Mutating a nanobody against Undibacterium GTP cyclohydrolase

The starting design is a 124-residue nanobody (VHH) aimed at GTP cyclohydrolase from Undibacterium, or possibly one domain of that enzyme. Every structure and every effect on binding described here comes from computational prediction, with nothing measured.

Target: MHYFLILVNYIRPLSEVDSHLQAHRDFLKTHYDAGHFLMSGARHPRDGGVILAQAPDVDTVAQWMKHDPFSVASVAEYQIIQWQASMSAAGWPLPEQAV

Starting design: QVQLVESGGSLVQPGGSLRLSCAASGRTSGIYVMGWFRQAPGKEREFVAAIYIHSGRTNYADSAKGRFTLSRDNTKNTVYLQMNSLKPDDTAVYYCAASEIYSNRIRPSYMQYWGQGTQVTVSS

Backbone model:
Amino acid sequence: MHYFLILVNYIRPLSEVDSHLQAHRDFLKTHYDAGHFLMSGARHPRDGGVILAQAPDVDTVAQWMKHDPFSVASVAEYQIIQWQASMSAAGWPLPEQAV
Amino acid sequence: QVQLVESGGSLVQPGGSLRLSCAASGRTSGIYVMGWFRQAPGKEREFVAAIYIHSGRTNYADSAKGRFTLSRDNTKNTVYLQMNSLKPDDTAVYYCAASEIYSNRIRPSYMQYWGQGTQVTVSS
């Protein structure tokens, strides 16, 4: 299991992106409930979002993102960065490479 | 770091064929995508073809479809671009590129490593 940073890059106007936002949130909830996604939010300026995830490999994350309503509607594209948490604040709630 | 070395660029006549190769060396185990871009004089660098290393999936620009074939040596970190039915419009410096960061679109701004380029000239 590894940590991934998913950069969601909007490629359409915000009005078009926002028309898919609720479906996108429903997609996120499914992955939060499964323990795949740990945290997410919009960027500033609002040109995309960030999702913190855990998965076995990048190909697993890429398969999940194919079903994101933003991807299905072609309003966003992704960069997926693998990283490892080597330091954290005391009591920070990130799971240690989740079982 | 990853180093990329292109070879195979040449002068060819219209309708000719050419095979480019790109060898990756160094810390290559983290590479997710390798591919080819090209830049003609006075133009921006444009996508030609790429392969996702783990899945073997290939993507081609519309200008390359049906004429160019990307392949990979299964025992080496080397990709090949077979270019057939070459046209004067294919004249460019061809760059190999790679990234350790996965992306579902292939753009120059998403690539981390670049070769020095190899000149392809299609002229009678």

Numbering is sequential along each chain, with no antibody scheme applied. The nanobody sits with CDR3 along the target strand that runs from E77 to I81. Its Y102 and N104 form backbone hydrogen bonds with the target's I80 and Y78, respectively. The Y102 ring covers target I80 and the helix residues V58 and A62, while I101 rests on target I81 and Y32, in CDR1, on target V58. The binder's N104, R105, R107 and Y110 gather around the target's E77, with R107 forming a salt bridge.

Each mutant is made from, and compared with, the best design so far, which I call the working design.

1. H54S+R57S, both in CDR2, is predicted to boost binding. H54 only grazes the target's helix residue D59, whereas serine hydrogen-bonds to it, and R107 now also packs against target E77. Position 57 has no lasting contact either way. A small hydroxyl facing a carboxylate is the plausible explanation, though the two mutations are not separated. Both enter the working design.

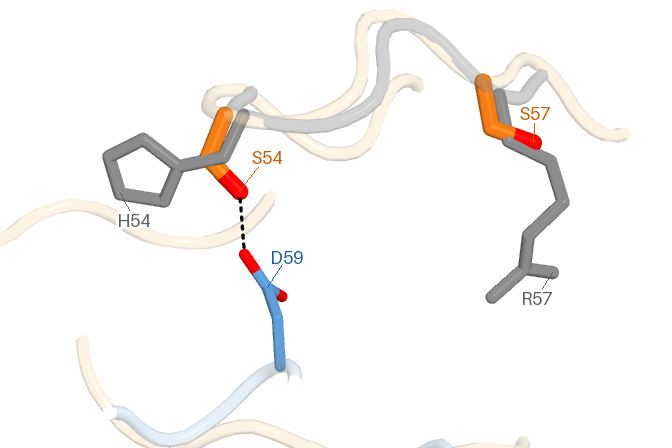
H54S+R57S near target D59, with old side chains in gray, new ones in orange and target residues in blue. In every panel, a dashed line is a polar contact in that particular model; only those that persist from model to model count as bonds in the text.

2. V33I, in CDR1, has a positive predicted effect and is carried forward. Neither valine nor isoleucine makes steady contact with the target, so the contacts do not explain the gain.

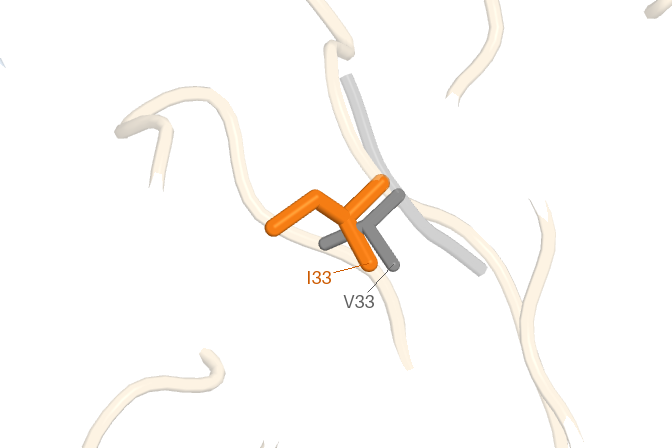
V33I, with no target residue close enough to be drawn.

3. Y32G+S103G is predicted to be strongly deleterious, and is dropped. In the working design, Y32 lies on target V58 and hydrogen-bonds to target Q82, while S103 in CDR3 rests against target Q79. The mutant cannot be placed with confidence. Glycines remove both side chains and may loosen the loops, but either mutation could be responsible.

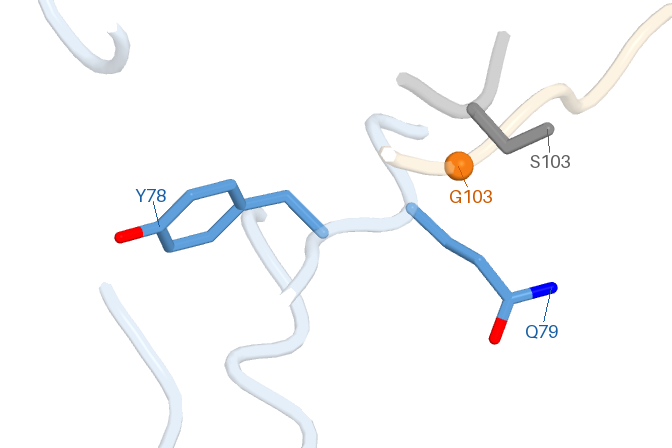
S103G laid onto the earlier design's pose, beside target Y78 and Q79.

4. Y32W is predicted to diminish binding, so tyrosine stays. Tryptophan still packs against the target's V58, but only leans on Q82 where tyrosine made a hydrogen bond. The larger ring may fit this spot less well.

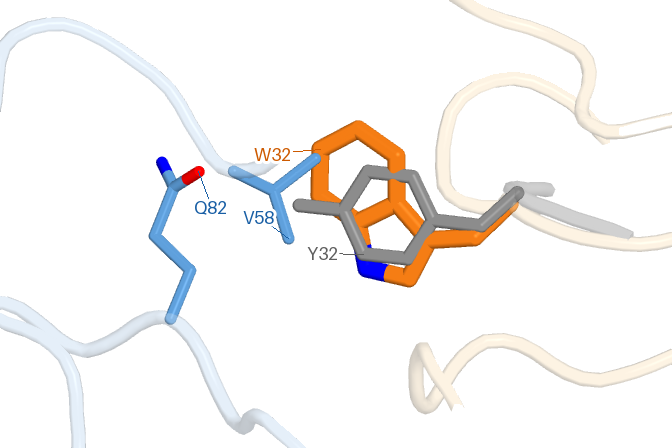
Y32W with target V58 and Q82.

5. For I101F+R107E, both in CDR3, the predicted effect is strongly negative, and neither is kept. I101 lightly brushes target Q79, I80 and I81, and R107 pairs with target E77. The mutant has no reliable pose. Turning a salt bridge into a meeting of negative charges is the obvious suspect, although the bulkier phenylalanine may contribute.

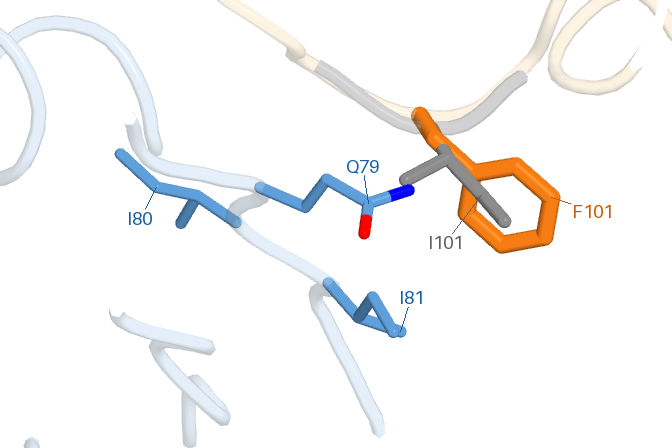
I101F beside target Q79, I80 and I81.

6. Y32Q+S109R is predicted to be beneficial. Glutamine gives up the hydrogen bond to target Q82 and barely reaches target V58. In CDR3, S109 has no steady partner, whereas arginine forms a salt bridge with target E77. The added charge pairing probably matters, though it is not tested alone, and an aromatic ring at 32 is evidently dispensable in this combination. Both mutations join the working design.

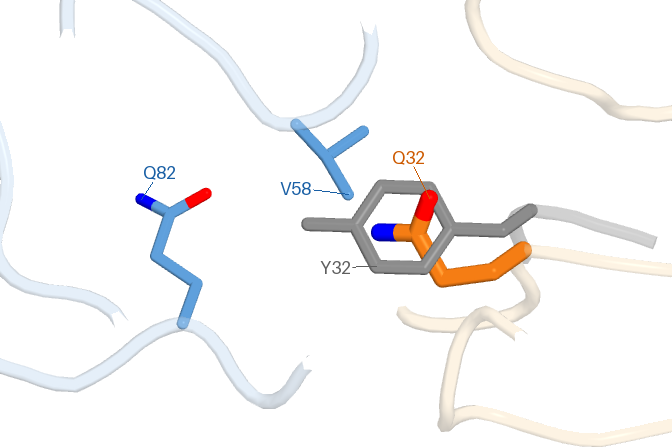
Y32Q with target V58 and Q82.

7. S103F+R107F is predicted to diminish binding sharply and is discarded. The serine against target Q79 and the arginine that packs and pairs with target E77 both become large nonpolar rings, and no trustworthy pose emerges. Phenylalanine cannot replace a salt bridge, and it may also crowd the strand at 103.

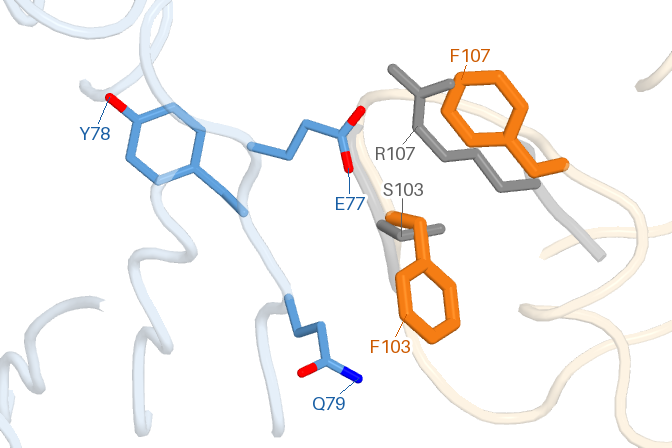
S103F+R107F beside target E77, Y78 and Q79.

8. E100R+N104L, in CDR3, is predicted to be neutral, leaving the working design unchanged. Position 100 has no stable target contact with either charge. N104 packs against target E77 and Y78 and bonds to the Y78 backbone through both its own backbone and its side chain. Leucine keeps the backbone bond and packs against target A62, M65, Y78 and I80. Meanwhile, Y102 gains a hydrogen bond to target D59, I101 loses its packing on target I81, and Y110 loses its bond to target N9. The new hydrophobic contacts may just offset the losses.

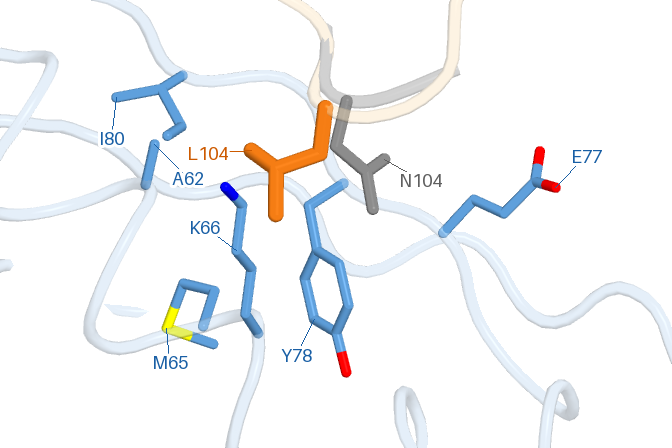
N104L among target A62, M65, K66, E77, Y78 and I80.

9. N104D makes essentially no predicted difference and is not adopted. Aspartate is nearly the same shape as asparagine and preserves the packing on target E77 and Y78, along with the hydrogen bonds to Y78. Taken with the leucine mutant, this suggests that the backbone pairing matters more here than the exact side chain.

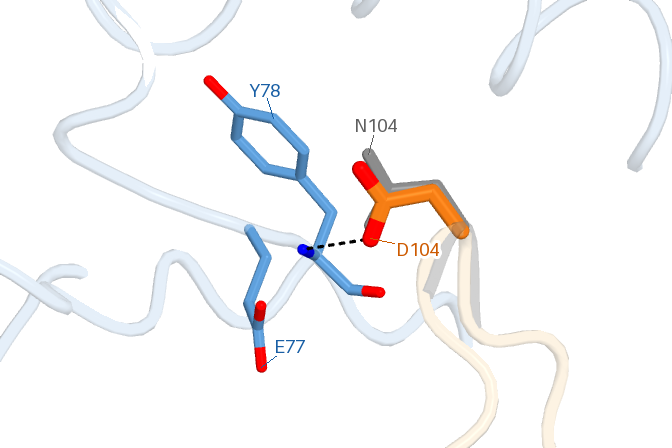
N104D with target E77 and Y78.

10. The predicted effect of S103T+R107T is strongly negative, so both are set aside. Threonine at 103 trades serine's packing on target Q79 for a hydrogen bond to the target's Y78 backbone. At 107, the short, uncharged threonine loses both the packing and the salt bridge with target E77. That loss is the likelier cause, although threonine's branch at 103 cannot be cleared.

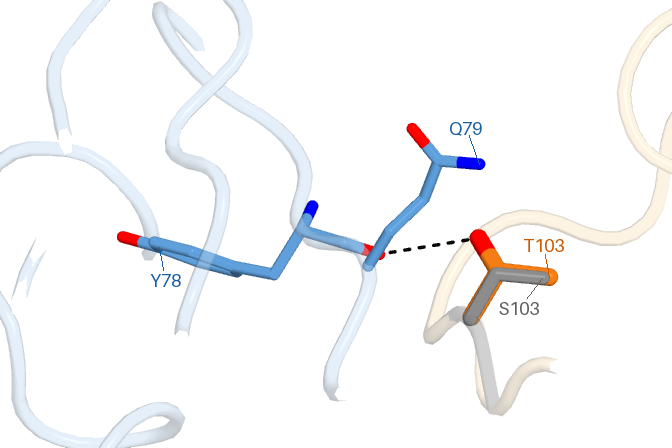
S103T beside target Y78 and Q79.

11. N104W+R107N is predicted to be highly deleterious and goes no further. With no dependable pose, there are no new contacts to read. Asparagine lacks the charge and reach that R107 brings to target E77, and tryptophan may be too large where N104 pairs with target Y78.

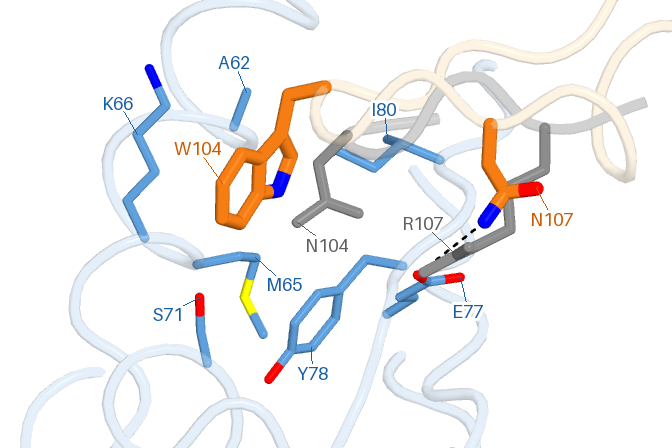
N104W+R107N with target A62, M65, K66, S71, E77, Y78 and I80.

12. S54D+S55D, in CDR2, is predicted to diminish binding, and the serines remain. S54 donates a hydrogen bond to target D59, which S55 just skims. The mutant puts both new carboxylates close to that acidic residue, so repulsion is the natural reading.

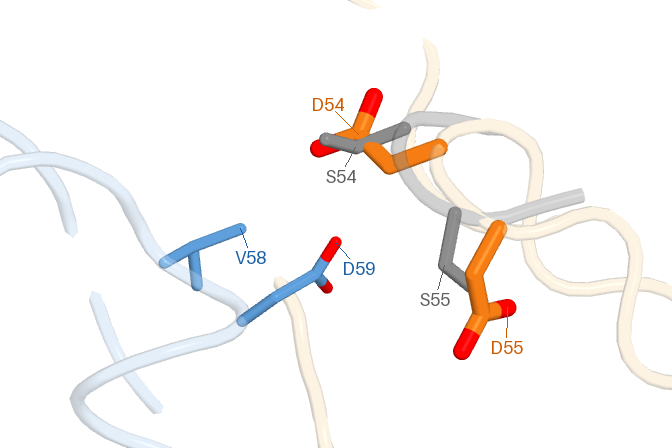
S54D+S55D near target V58 and D59.

13. Y102V+S103W has a large negative predicted effect and is rejected. Valine keeps the backbone bond to target I80 and the contact with V58, but loses tyrosine's packing on A62 and I80. Tryptophan spreads across target E77, Y78 and Q79, where serine met only Q79. The nanobody shifts, bringing its Y52 and S57 onto target D59, while S54 loses its bond to D59, I101 its packing on I81 and N104 its packing on E77. Shrinking one side chain while enlarging its neighbor seems to spoil the fit.

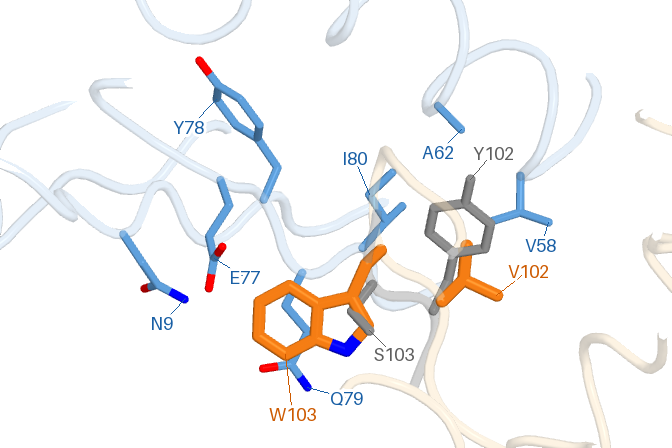
Y102V+S103W with target N9, V58, A62 and E77 through I80.

14. S54D+Y110E is predicted to diminish binding greatly, and is not kept. D54 again replaces a hydrogen bond to target D59 with a like charge. In CDR3, Y110 hydrogen-bonds to target N9 and E77 and packs against E77 and Q79, whereas glutamate holds none of these. R105 gains a salt bridge to target E77, but N104 and R107 stop packing on that residue, and I101 on target I81. Each mutation plausibly hurts by bringing an acid toward an acidic patch.

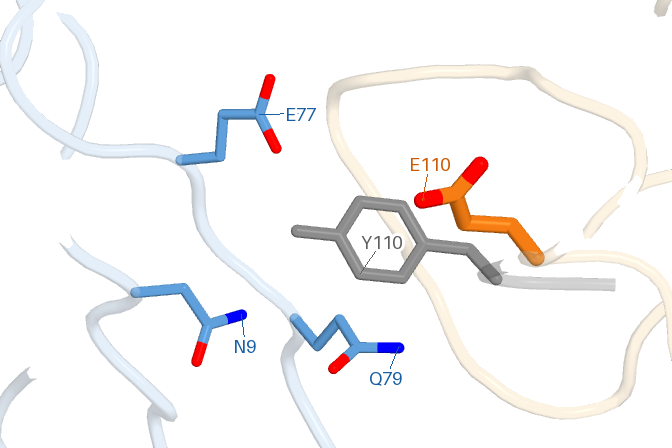
Y110E with target N9, E77 and Q79.

15. With S54G+S103R, the prediction is strongly deleterious, and the working design stands. Glycine gives up the bond to target D59, although S55 now packs there and bonds through its backbone. R103 keeps the packing on target Q79 and adds a hydrogen bond. However, R109 loses its salt bridge to target E77, R107 its packing there, and I101 its packing on target I81. The long arginine may gain locally while unsettling the rest of CDR3.

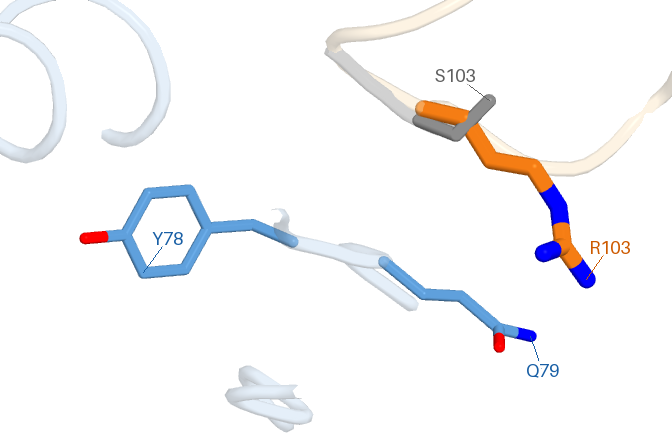
S103R beside target Y78 and Q79.

16. S55N is predicted to be neutral, so serine is retained. Asparagine packs against target D59 and hydrogen-bonds to it, where serine hardly made contact. Perhaps another bond adds little when S54 already serves that carboxylate.

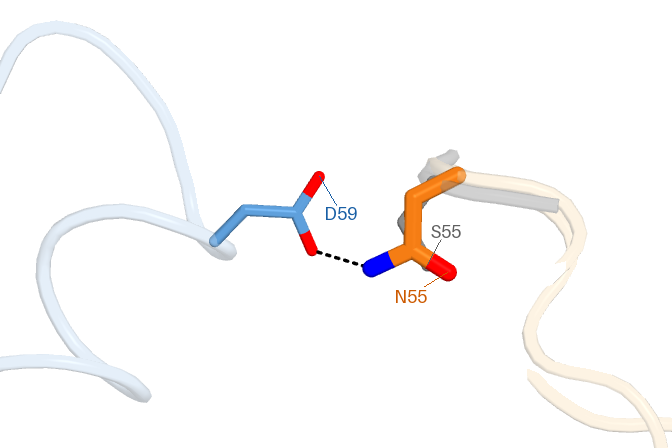
S55N with target D59.

17. S54Y+S55H is predicted to diminish binding substantially and is left behind. Tyrosine packs against target D59 without serine's hydrogen bond, and histidine at 55 stays only lightly in touch with it. Rings appear to suit this charged spot less well than small polar groups.

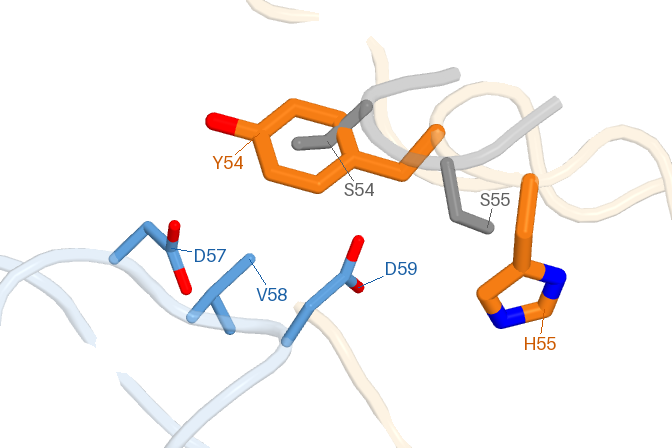
S54Y+S55H near target D57, V58 and D59.

18. For Y102D+N104Y, the predicted effect is severely negative, and neither mutation is retained. These are the positions that pair with the target's I80 and Y78 backbones, and the mutant yields no credible pose. Aspartate would put a charge against nonpolar target V58, A62 and I80, while tyrosine may overfill the space at 104.

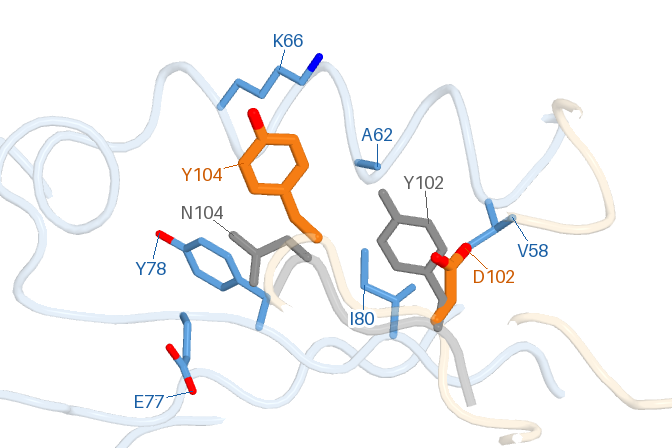
Y102D+N104Y laid onto the earlier design's pose, with target V58, A62, K66, E77, Y78 and I80.

The best design overall is mutant 6, which carries Y32Q+V33I+H54S+R57S+S109R. It is predicted to bind far better than the starting design, and its interface is modelled with confidence.

Final design: QVQLVESGGSLVQPGGSLRLSCAASGRTSGIQIMGWFRQAPGKEREFVAAIYISSGSTNYADSAKGRFTLSRDNTKNTVYLQMNSLKPDDTAVYYCAASEIYSNRIRPRYMQYWGQGTQVTVSS

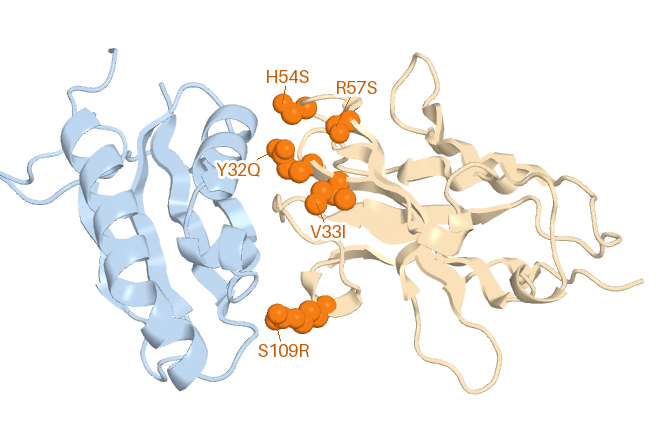
The whole final complex, with the target in pale blue, the binder in pale orange and side chains that differ from the start as orange spheres.

The predictions favor a binder whose CDR3 pairs its backbone with the target's Y78 and I80. At binder position 102 they favor tyrosine over the nonpolar target patch of V58, A62 and I80, flanked by isoleucine at 101 and serine at 103. Position 104 accepts asparagine, aspartate and, in the combination tried, leucine. Around target E77 they favor arginines at 107 and 109, plus tyrosine at 110, which also reaches target N9 and Q79. Facing target D59, they favor a small hydrogen-bond donor such as serine at 54, with serine or asparagine at 55.

The things to avoid are acids at 54, 55, 107 and 110, tryptophan at 32, and large rings at 54, 103 or 104. Every mutant that replaces R107 or S103 is predicted to bind far worse. Those mutations always come with a second one, however, as do most of the others, so the blame on any single position remains an inference.